# Pairing a minibinder with the sheet of dynein light chain

The site on dynein light chain poses a problem of hydrogen bonding and fit. Its β-strands present backbone amides and carbonyls among aromatic and aliphatic side chains, with charged residues nearby. A binder has to replace the water around the polar groups with partners of its own while covering the nonpolar surface between them.

Target sequence: MADINNNSTKDLTECISISKNKAIIKSVDMNEDMKIDAIDCAISAIKKYNVEKDIAAYIKNEFDKKFGTTWHCIVGRNFGSYVTHETKHFIYFYLGQIAFLLFKSG

Starting minibinder, 89 residues: GKRREMILQNFEFGNDLELELEVYDANNNLLLDRTETVSVESPEEFMRRAREAYREIRRQHGGQDIKMFAILYRKDGGVVVVELTAEDQ

Structure prediction before any mutation:
Amino acid sequence: MADINNNSTKDLTECISISKNKAIIKSVDMNEDMKIDAIDCAISAIKKYNVEKDIAAYIKNEFDKKFGTTWHCIVGRNFGSYVTHETKHFIYFYLGQIAFLLFKSG
Amino acid sequence: GKRREMILQNFEFGNDLELELEVYDANNNLLLDRTETVSVESPEEFMRRAREAYREIRRQHGGQDIKMFAILYRKDGGVVVVELTAEDQ
């Protein structure tokens, strides 16, 4: 593990190390296979990008490709939300201290 | 079917928030994604500003049905997001 003095980068790196086996699902309406894909995709996104908007865009684009349009993804440290989703196409989860909201709408 | 999901948190409103508006047309093409620094003192003020932005953007696009996400960010990483559609008018 690289020790980087950038607090944002260090948080992401430690989340990857901790959350490979410890994704914490806060709310979900999604089948099991798609749930696993969401978590794996988020792990990949964190490895590639440091900025929450870029992480979200990666996940949204991968899910659009794999499961059809239109997915929305927002990444932050904690959430309030009031959104509409198609049934069986919603997940809200954490990898470490990073929160992911991913859902299909339209 | 469809479901409306509510995730609750204590979001502290105030100064130096970033408001992002993400707007899609009826075919889910992204029309607009803009962010500005704002001060919002309450959830009621946030919703009023979001609805006003929705109506203005809809007028700018010929009154077409649009879907808008209004996303408010705190510097500490807290986020609140609301979805507005023509049904929410």
């Amino acid at each position: 593990m690289a020790d980087i003095n950038n607090n944002s980068t260090k948080d992401l790196t430690e989340c990857i190390s901790i959350s490979k086996n410890k994704a914490i699902i806060k709310s979900v309406d999604m089948n099991e296979d798609m749930k696993i894909d969401a978590i794996d995709c988020a792990i990949s996104a964190i490895k590639k990008y440091n900025v929450e908007k870029d992480i979200a865009a990666y996940i949204k684009n991968e899910f659009d490709k794999k499961f059809g349009t239109t997915w929305h993804c927002i990444v932050g440290r904690n959430f309030g939300s009031y959104v509409t989703h198609e049934t069986k196409h919603f997940i809200y989860f954490y990898l470490g201290q990073i929160a992911f909201l991913l859902f299909k709408s339209g | 079917g469809k479901r409306r999901e509510m995730i609750l948190q204590n979001f502290e409103f105030g100064n130096d928030l970033e408001l992002e508006l993400e707007v899609y047309d009826a075919n889910n093409n992204l029309l607009l994604d803009r962010t500005e620094t704002v001060s919002v003192e309450s959830p009621e003020e946030f919703m009023r500003r979001a609805r006003e932005a929705y109506r203005e953007i809809r007028r700018q696009h010929g009154g077409q049905d649009i879907k808008m996400f209004a996303i408010l960010y705190r510097k500490d990483g807290g986020v609140v997001v609301v979805e507005l559609t023509a049904e929410d008018q």

All structures and binding effects described here were computed, and none was measured.

In the starting model, binder strands 1 and 5 made backbone hydrogen bonds along the target stretch from Arg77 to Thr87, while strands 2 and 4 met the surface around target His72. Each variant was made by editing the parent, the best binder up to that point.

## Strands 1 and 5 along the target's backbone

Arg3Tyr + Met6Glu changed strand 1, where Arg3 had formed a salt bridge with target Asp29 and paired with the backbone of His85, and Met6 had rested on target Tyr82. The pair was likely a setback and was dropped. No reliable binding arrangement emerged. Losing the salt bridge or placing a carboxylate against an aromatic ring could each have been responsible.

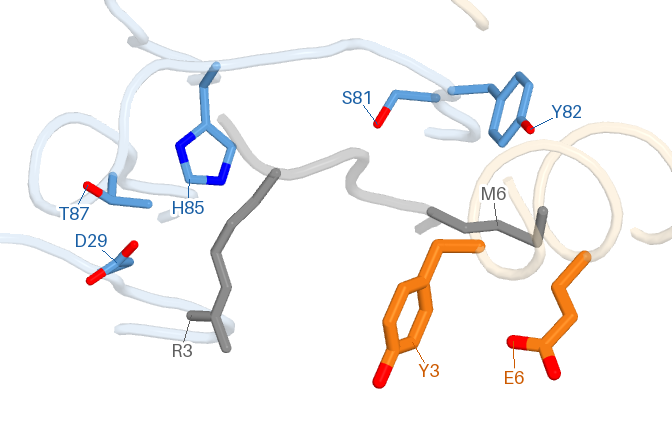
Arg3Tyr + Met6Glu is overlaid on the parent's pose, with old side chains gray, new ones orange, and target residues, including Asp29, Tyr82 and His85, blue. The close-ups each come from a single predicted structure, whose polar contacts are dashed; the text follows the consensus of the predictions, so the two can differ.

Met6Gln + Val80Leu altered the binder residues lying against target Tyr82 and Gly80, respectively. It was expected to improve binding and became the parent. Both new side chains kept those partners, and binder Val81 gained contact with target Phe79. Strand 5 may have settled more snugly, though neither edit could be credited alone.

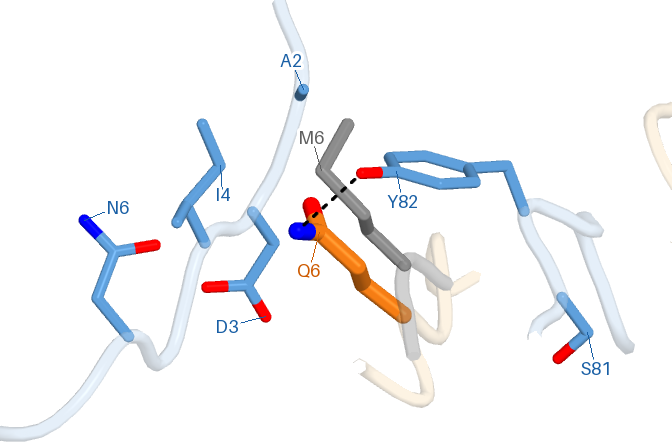
Met6Gln is shown with target Ser81, Tyr82 and nearby N-terminal residues.

## The His72 face, strand 1 and the loops

Tyr24Leu replaced a strand 2 ring that had leaned on target His72. The bottom line was much poorer predicted binding, and the parent stood. The variant could not be placed with confidence, suggesting that branched leucine was a poor substitute for a flat ring against the imidazole.

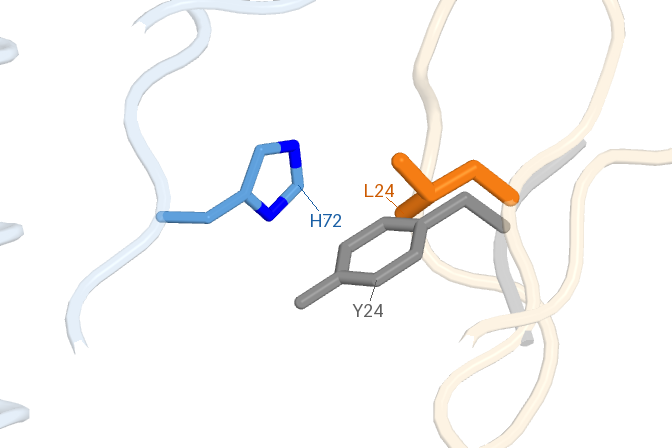
Tyr24Leu is shown beside target His72.

Arg4Phe + Ile7Leu edited strand 1. Arg4 had touched target Tyr82 and hydrogen-bonded to Thr84, while Ile7 had paired with target Ser81 and nestled against Phe90 and Tyr92. The computed verdict was strongly detrimental, and both edits were discarded. The bound position became uncertain. Phenylalanine cannot supply arginine's hydrogen bond, and leucine lacks the β-branching that favors strands, so either might have mattered.

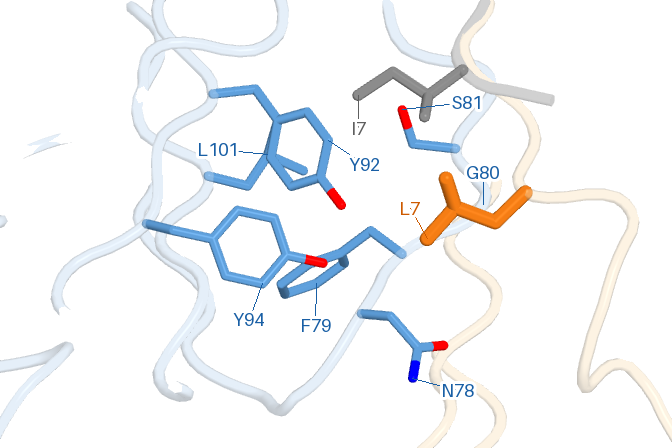
Ile7Leu is overlaid on the parent's pose near target Phe79, Ser81 and Tyr92.

Asn28Leu + Asp76Val made two loop positions hydrophobic. Asn28 had sat against target Thr70 and Gly106, and Asp76 had only grazed target Arg77. Predicted affinity fell sharply relative to the parent, which was retained. No dependable complex was found. Asparagine and aspartate often stabilize turns, so distorted loops were one possible cause.

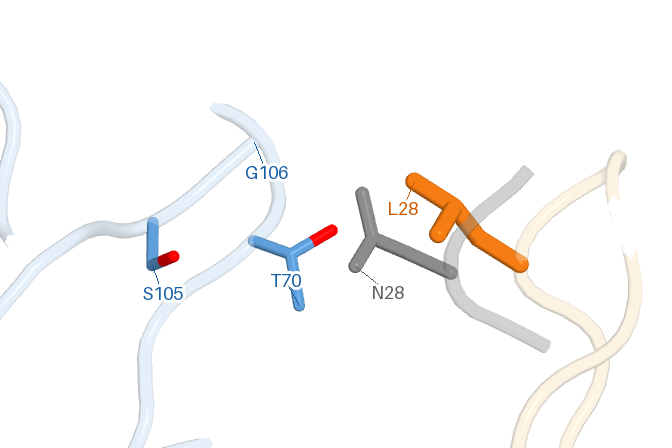
Asn28Leu is overlaid on the parent's pose beside target Thr70, Ser105 and Gly106.

Leu8Val shortened a loop residue that had brushed target Asn5. It was likely a wash, and Leu8 stayed. Valine made no lasting contact with the target, consistent with a position that contributed little to the interface.

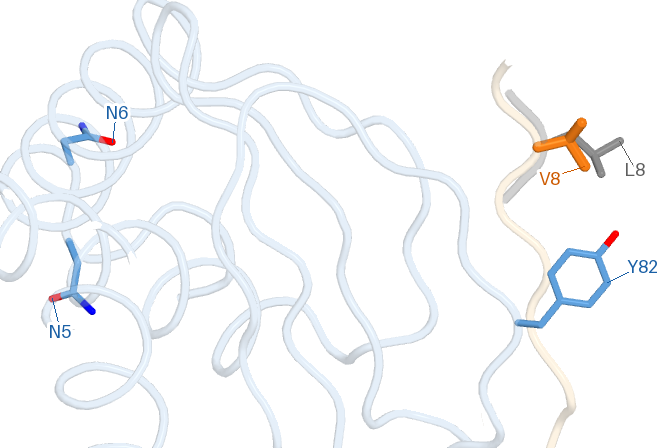
Leu8Val is shown with target Asn5, Asn6 and Tyr82.

Gly1Ser added a side chain to the binder's first residue, whose backbone had hydrogen-bonded to that of target Thr87. The edit was expected to weaken binding greatly and was not kept. The model gave no trustworthy placement, and the contacts did not explain so large an effect from so small a change.

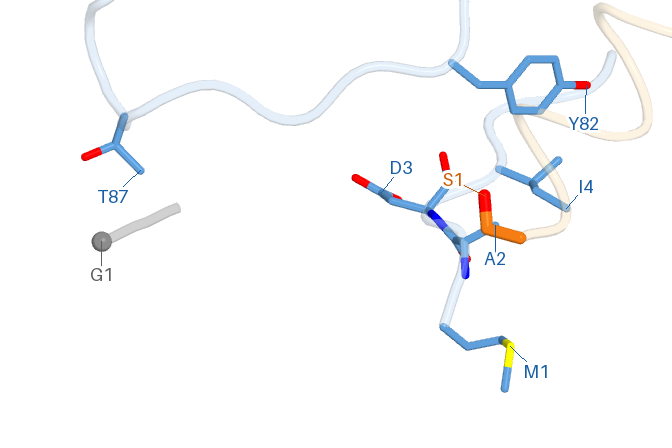
Gly1Ser is overlaid on the parent's pose near target Thr87, Tyr82 and the target's N-terminus.

## Around target Phe79 and Gly80

Val79Phe enlarged a strand 5 residue that had paired with the backbones of target Asn78 and Gly80 and touched target Phe79. The prediction came down to far poorer binding, so valine remained. No convincing bound arrangement survived, perhaps because the ring crowded a place where the backbones had to approach closely.

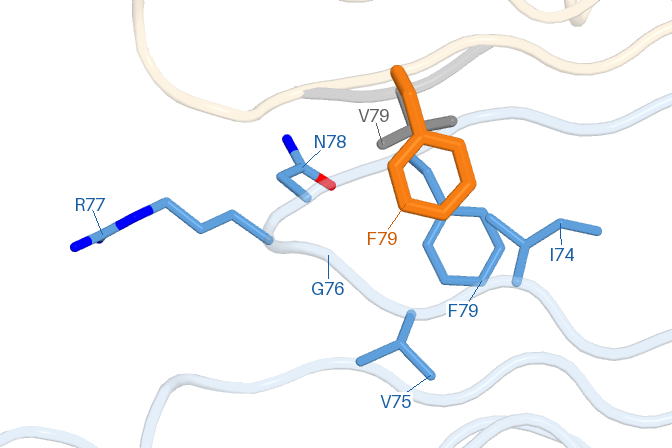
Val79Phe is shown against target residues Ile74 through Phe79.

Gln9Met removed a loop amide that had hydrogen-bonded to target Asn78 and the Phe79 backbone while lying across both residues and Gly80. The computed verdict was inconsequential, and the parent was unchanged. Methionine kept the packing without the hydrogen bonds, which suggested that those bonds brought little net benefit.

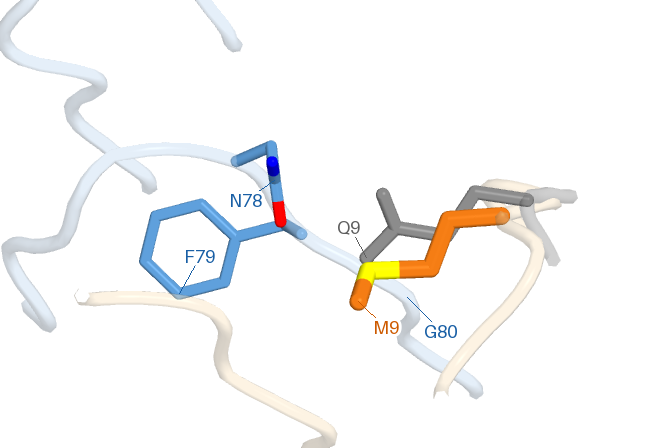
Gln9Met is shown with target Asn78, Phe79 and Gly80.

Glu20Leu + Val81Asp removed one charge and introduced another. Glu20 had formed a salt bridge with target Lys53, while Val81 had touched target Phe79 and Ser81 and paired with Gly80 and Tyr82. Modelled affinity decreased steeply against the parent, and the variant was set aside. Its docking was unresolved. Burying aspartate within the paired strand was a plausible cause, but the lost salt bridge could also have contributed.

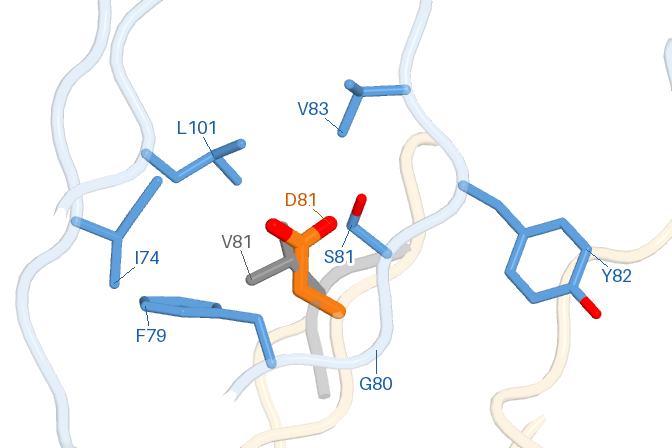
Val81Asp is overlaid on the parent's pose among target Ile74, Phe79, Ser81 and Val83.

## Near target Glu52 and the Tyr82 to His85 stretch

Glu5Thr + Tyr73Arg changed strands 1 and 4. Glu5 had paired with target Val83, hydrogen-bonded to Ser27 and His85, and touched Phe90, whereas Tyr73 had scarcely reached target Ile74. The combination was likely an improvement and became the parent. Thr5 lost the Ser27 bond but kept the other partners. Arg73 gained a salt bridge to target Glu52 and a hydrogen bond to the Val75 backbone. These new links and threonine's preference for strands may both have helped.

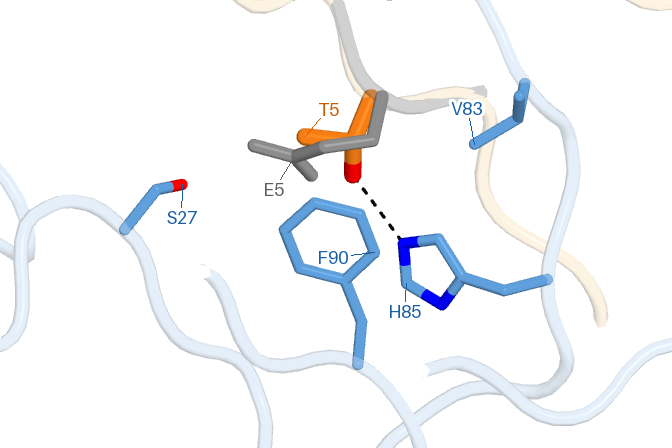
Glu5Thr is shown with target Ser27, Val83, His85 and Phe90.

Arg4Leu + Arg73Lys replaced the arginine contacting target Tyr82 and Thr84 and the one engaging target Glu52 and Val75. It was expected to weaken binding severely and was dropped. Lys73 preserved both of its predecessor's interactions, while Leu4 gave up its old partners and touched target Val83. That pointed toward position 4, where phenylalanine had also accompanied a large loss, although no variant tested it alone.

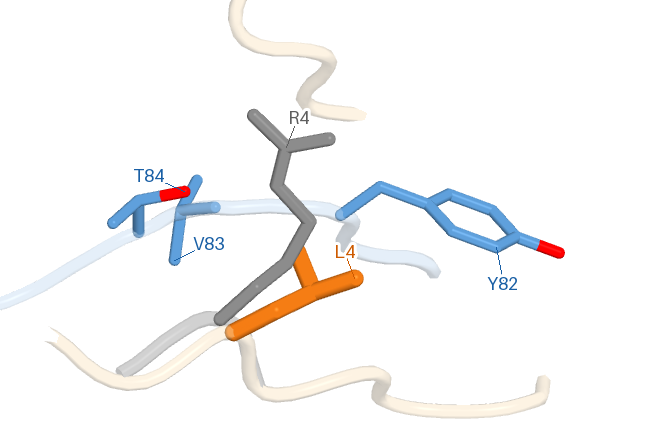
Arg4Leu is shown beside target Tyr82, Val83 and Thr84.

Glu83Gln neutralized a strand 5 residue that had paired with target Tyr82, lain against Val83 and Thr84, and hydrogen-bonded to Thr84's side chain and backbone. The upshot was improved predicted binding, and the edit was carried forward. Gln83 exchanged the Thr84 side-chain bond for one to target Ser105, while binder Phe69 lost contact with target Val83. An amide, able to donate as well as accept hydrogen bonds, probably suited this spot better than a charge.

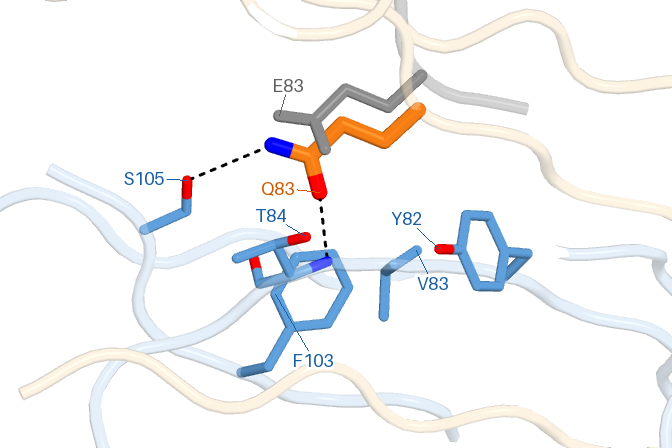
Glu83Gln is shown with target Tyr82, Val83, Thr84 and Ser105.

Arg73Asn shortened and neutralized the side chain that had reached target Glu52 and Val75. The modelled verdict was detrimental, so arginine stayed. Asn73 held no persistent target contact, and a new salt bridge from binder Glu22 to target Lys53 apparently did not compensate. This single edit supported a role for length and positive charge at position 73.

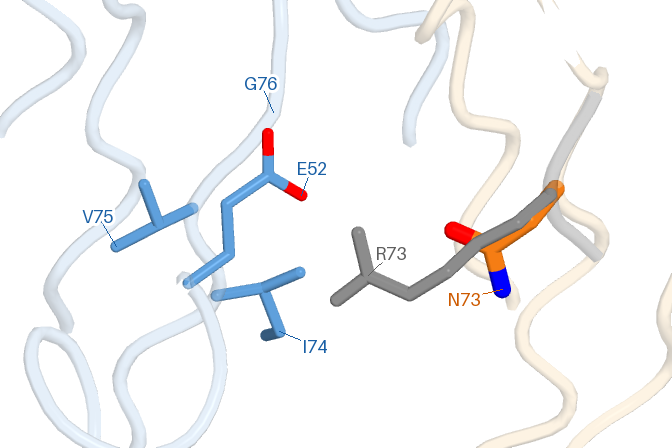
Arg73Asn is shown with target Glu52, Ile74, Val75 and Gly76.

## The binder helix and the target's aromatic residues

Pro43Glu changed a helix 1 residue that had made no stable contact with the target. Predicted affinity increased over the parent, and the variant took its place. Glu43 hydrogen-bonded to target Tyr82, presumably through the phenolic hydroxyl. That bond may explain the gain, though removing proline could also have adjusted the helix.

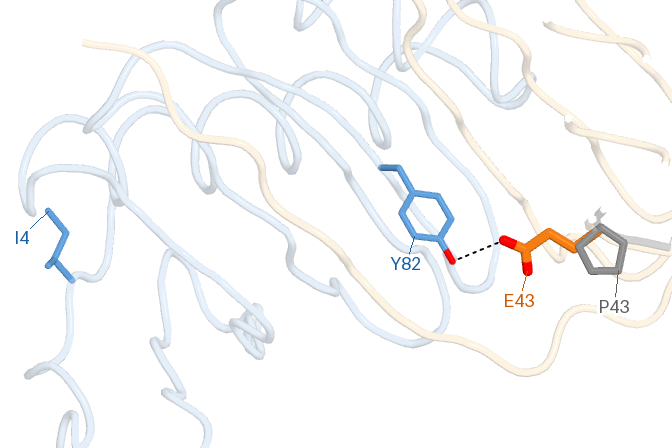
Pro43Glu is shown near target Ile4 and Tyr82.

Phe69Trp + Leu80Ile enlarged the ring lying against target His72 and Phe103 and moved the branch point of the residue covering target Gly80 and Tyr82. It was likely a major setback and was not adopted. No well-defined complex resulted. The indole may have been too bulky, or isoleucine may have fitted poorly, but the two effects could not be separated.

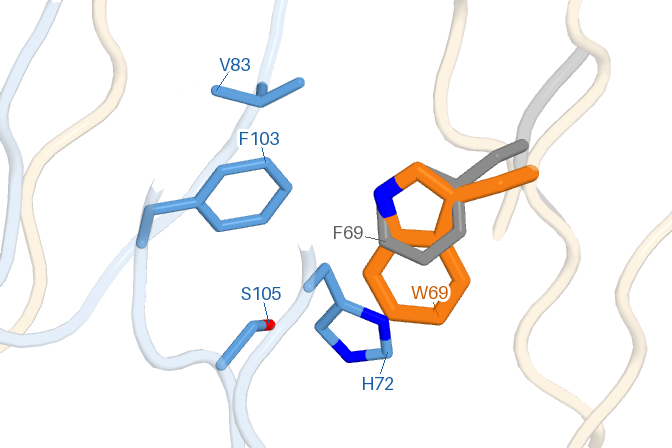
Phe69Trp is shown among target His72, Val83, Phe103 and Ser105.

## The assembled interface

The best design carried Glu5Thr + Met6Gln + Pro43Glu + Tyr73Arg + Val80Leu + Glu83Gln and was predicted to bind far better than the start.

Final sequence: GKRRTQILQNFEFGNDLELELEVYDANNNLLLDRTETVSVESEEEFMRRAREAYREIRRQHGGQDIKMFAILRRKDGGVLVVQLTAEDQ

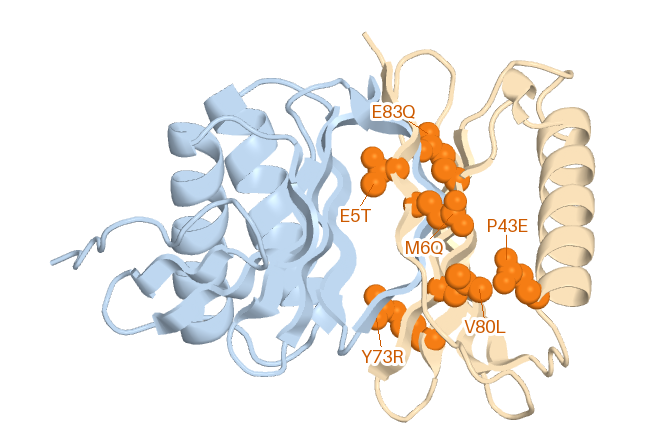
The final complex is shown with the target pale blue, the binder pale orange, and side chains that differ from the start as orange spheres.

The predictions favored a binder that paired its backbone with the target through positions 1, 3, 5 and 7 on one side and 77, 79, 81 and 83 on the other. Compact β-branched residues, Ile7, Val79 and Val81, supplied packing along these strands, while the rings of binder Tyr24 and Phe69 covered target His72.

Around that core, the models favored a long cation at binder position 73 for target Glu52, a neutral amide at 83 for target Thr84 and Ser105, and glutamate at 43 for target Tyr82. Binder Thr5, Gln6 and Leu80 were supported only as members of paired edits, while positions 8 and 9 tolerated the substitutions tried.

The predictions argued against a bulky ring at binder position 79, leucine at 24, serine at 1 and a short neutral residue at 73. Less certainly, because the edits came in pairs, they also disfavored removing Arg3 or Arg4, putting a charge at 81, enlarging Phe69, and making loop positions 28 and 76 hydrophobic.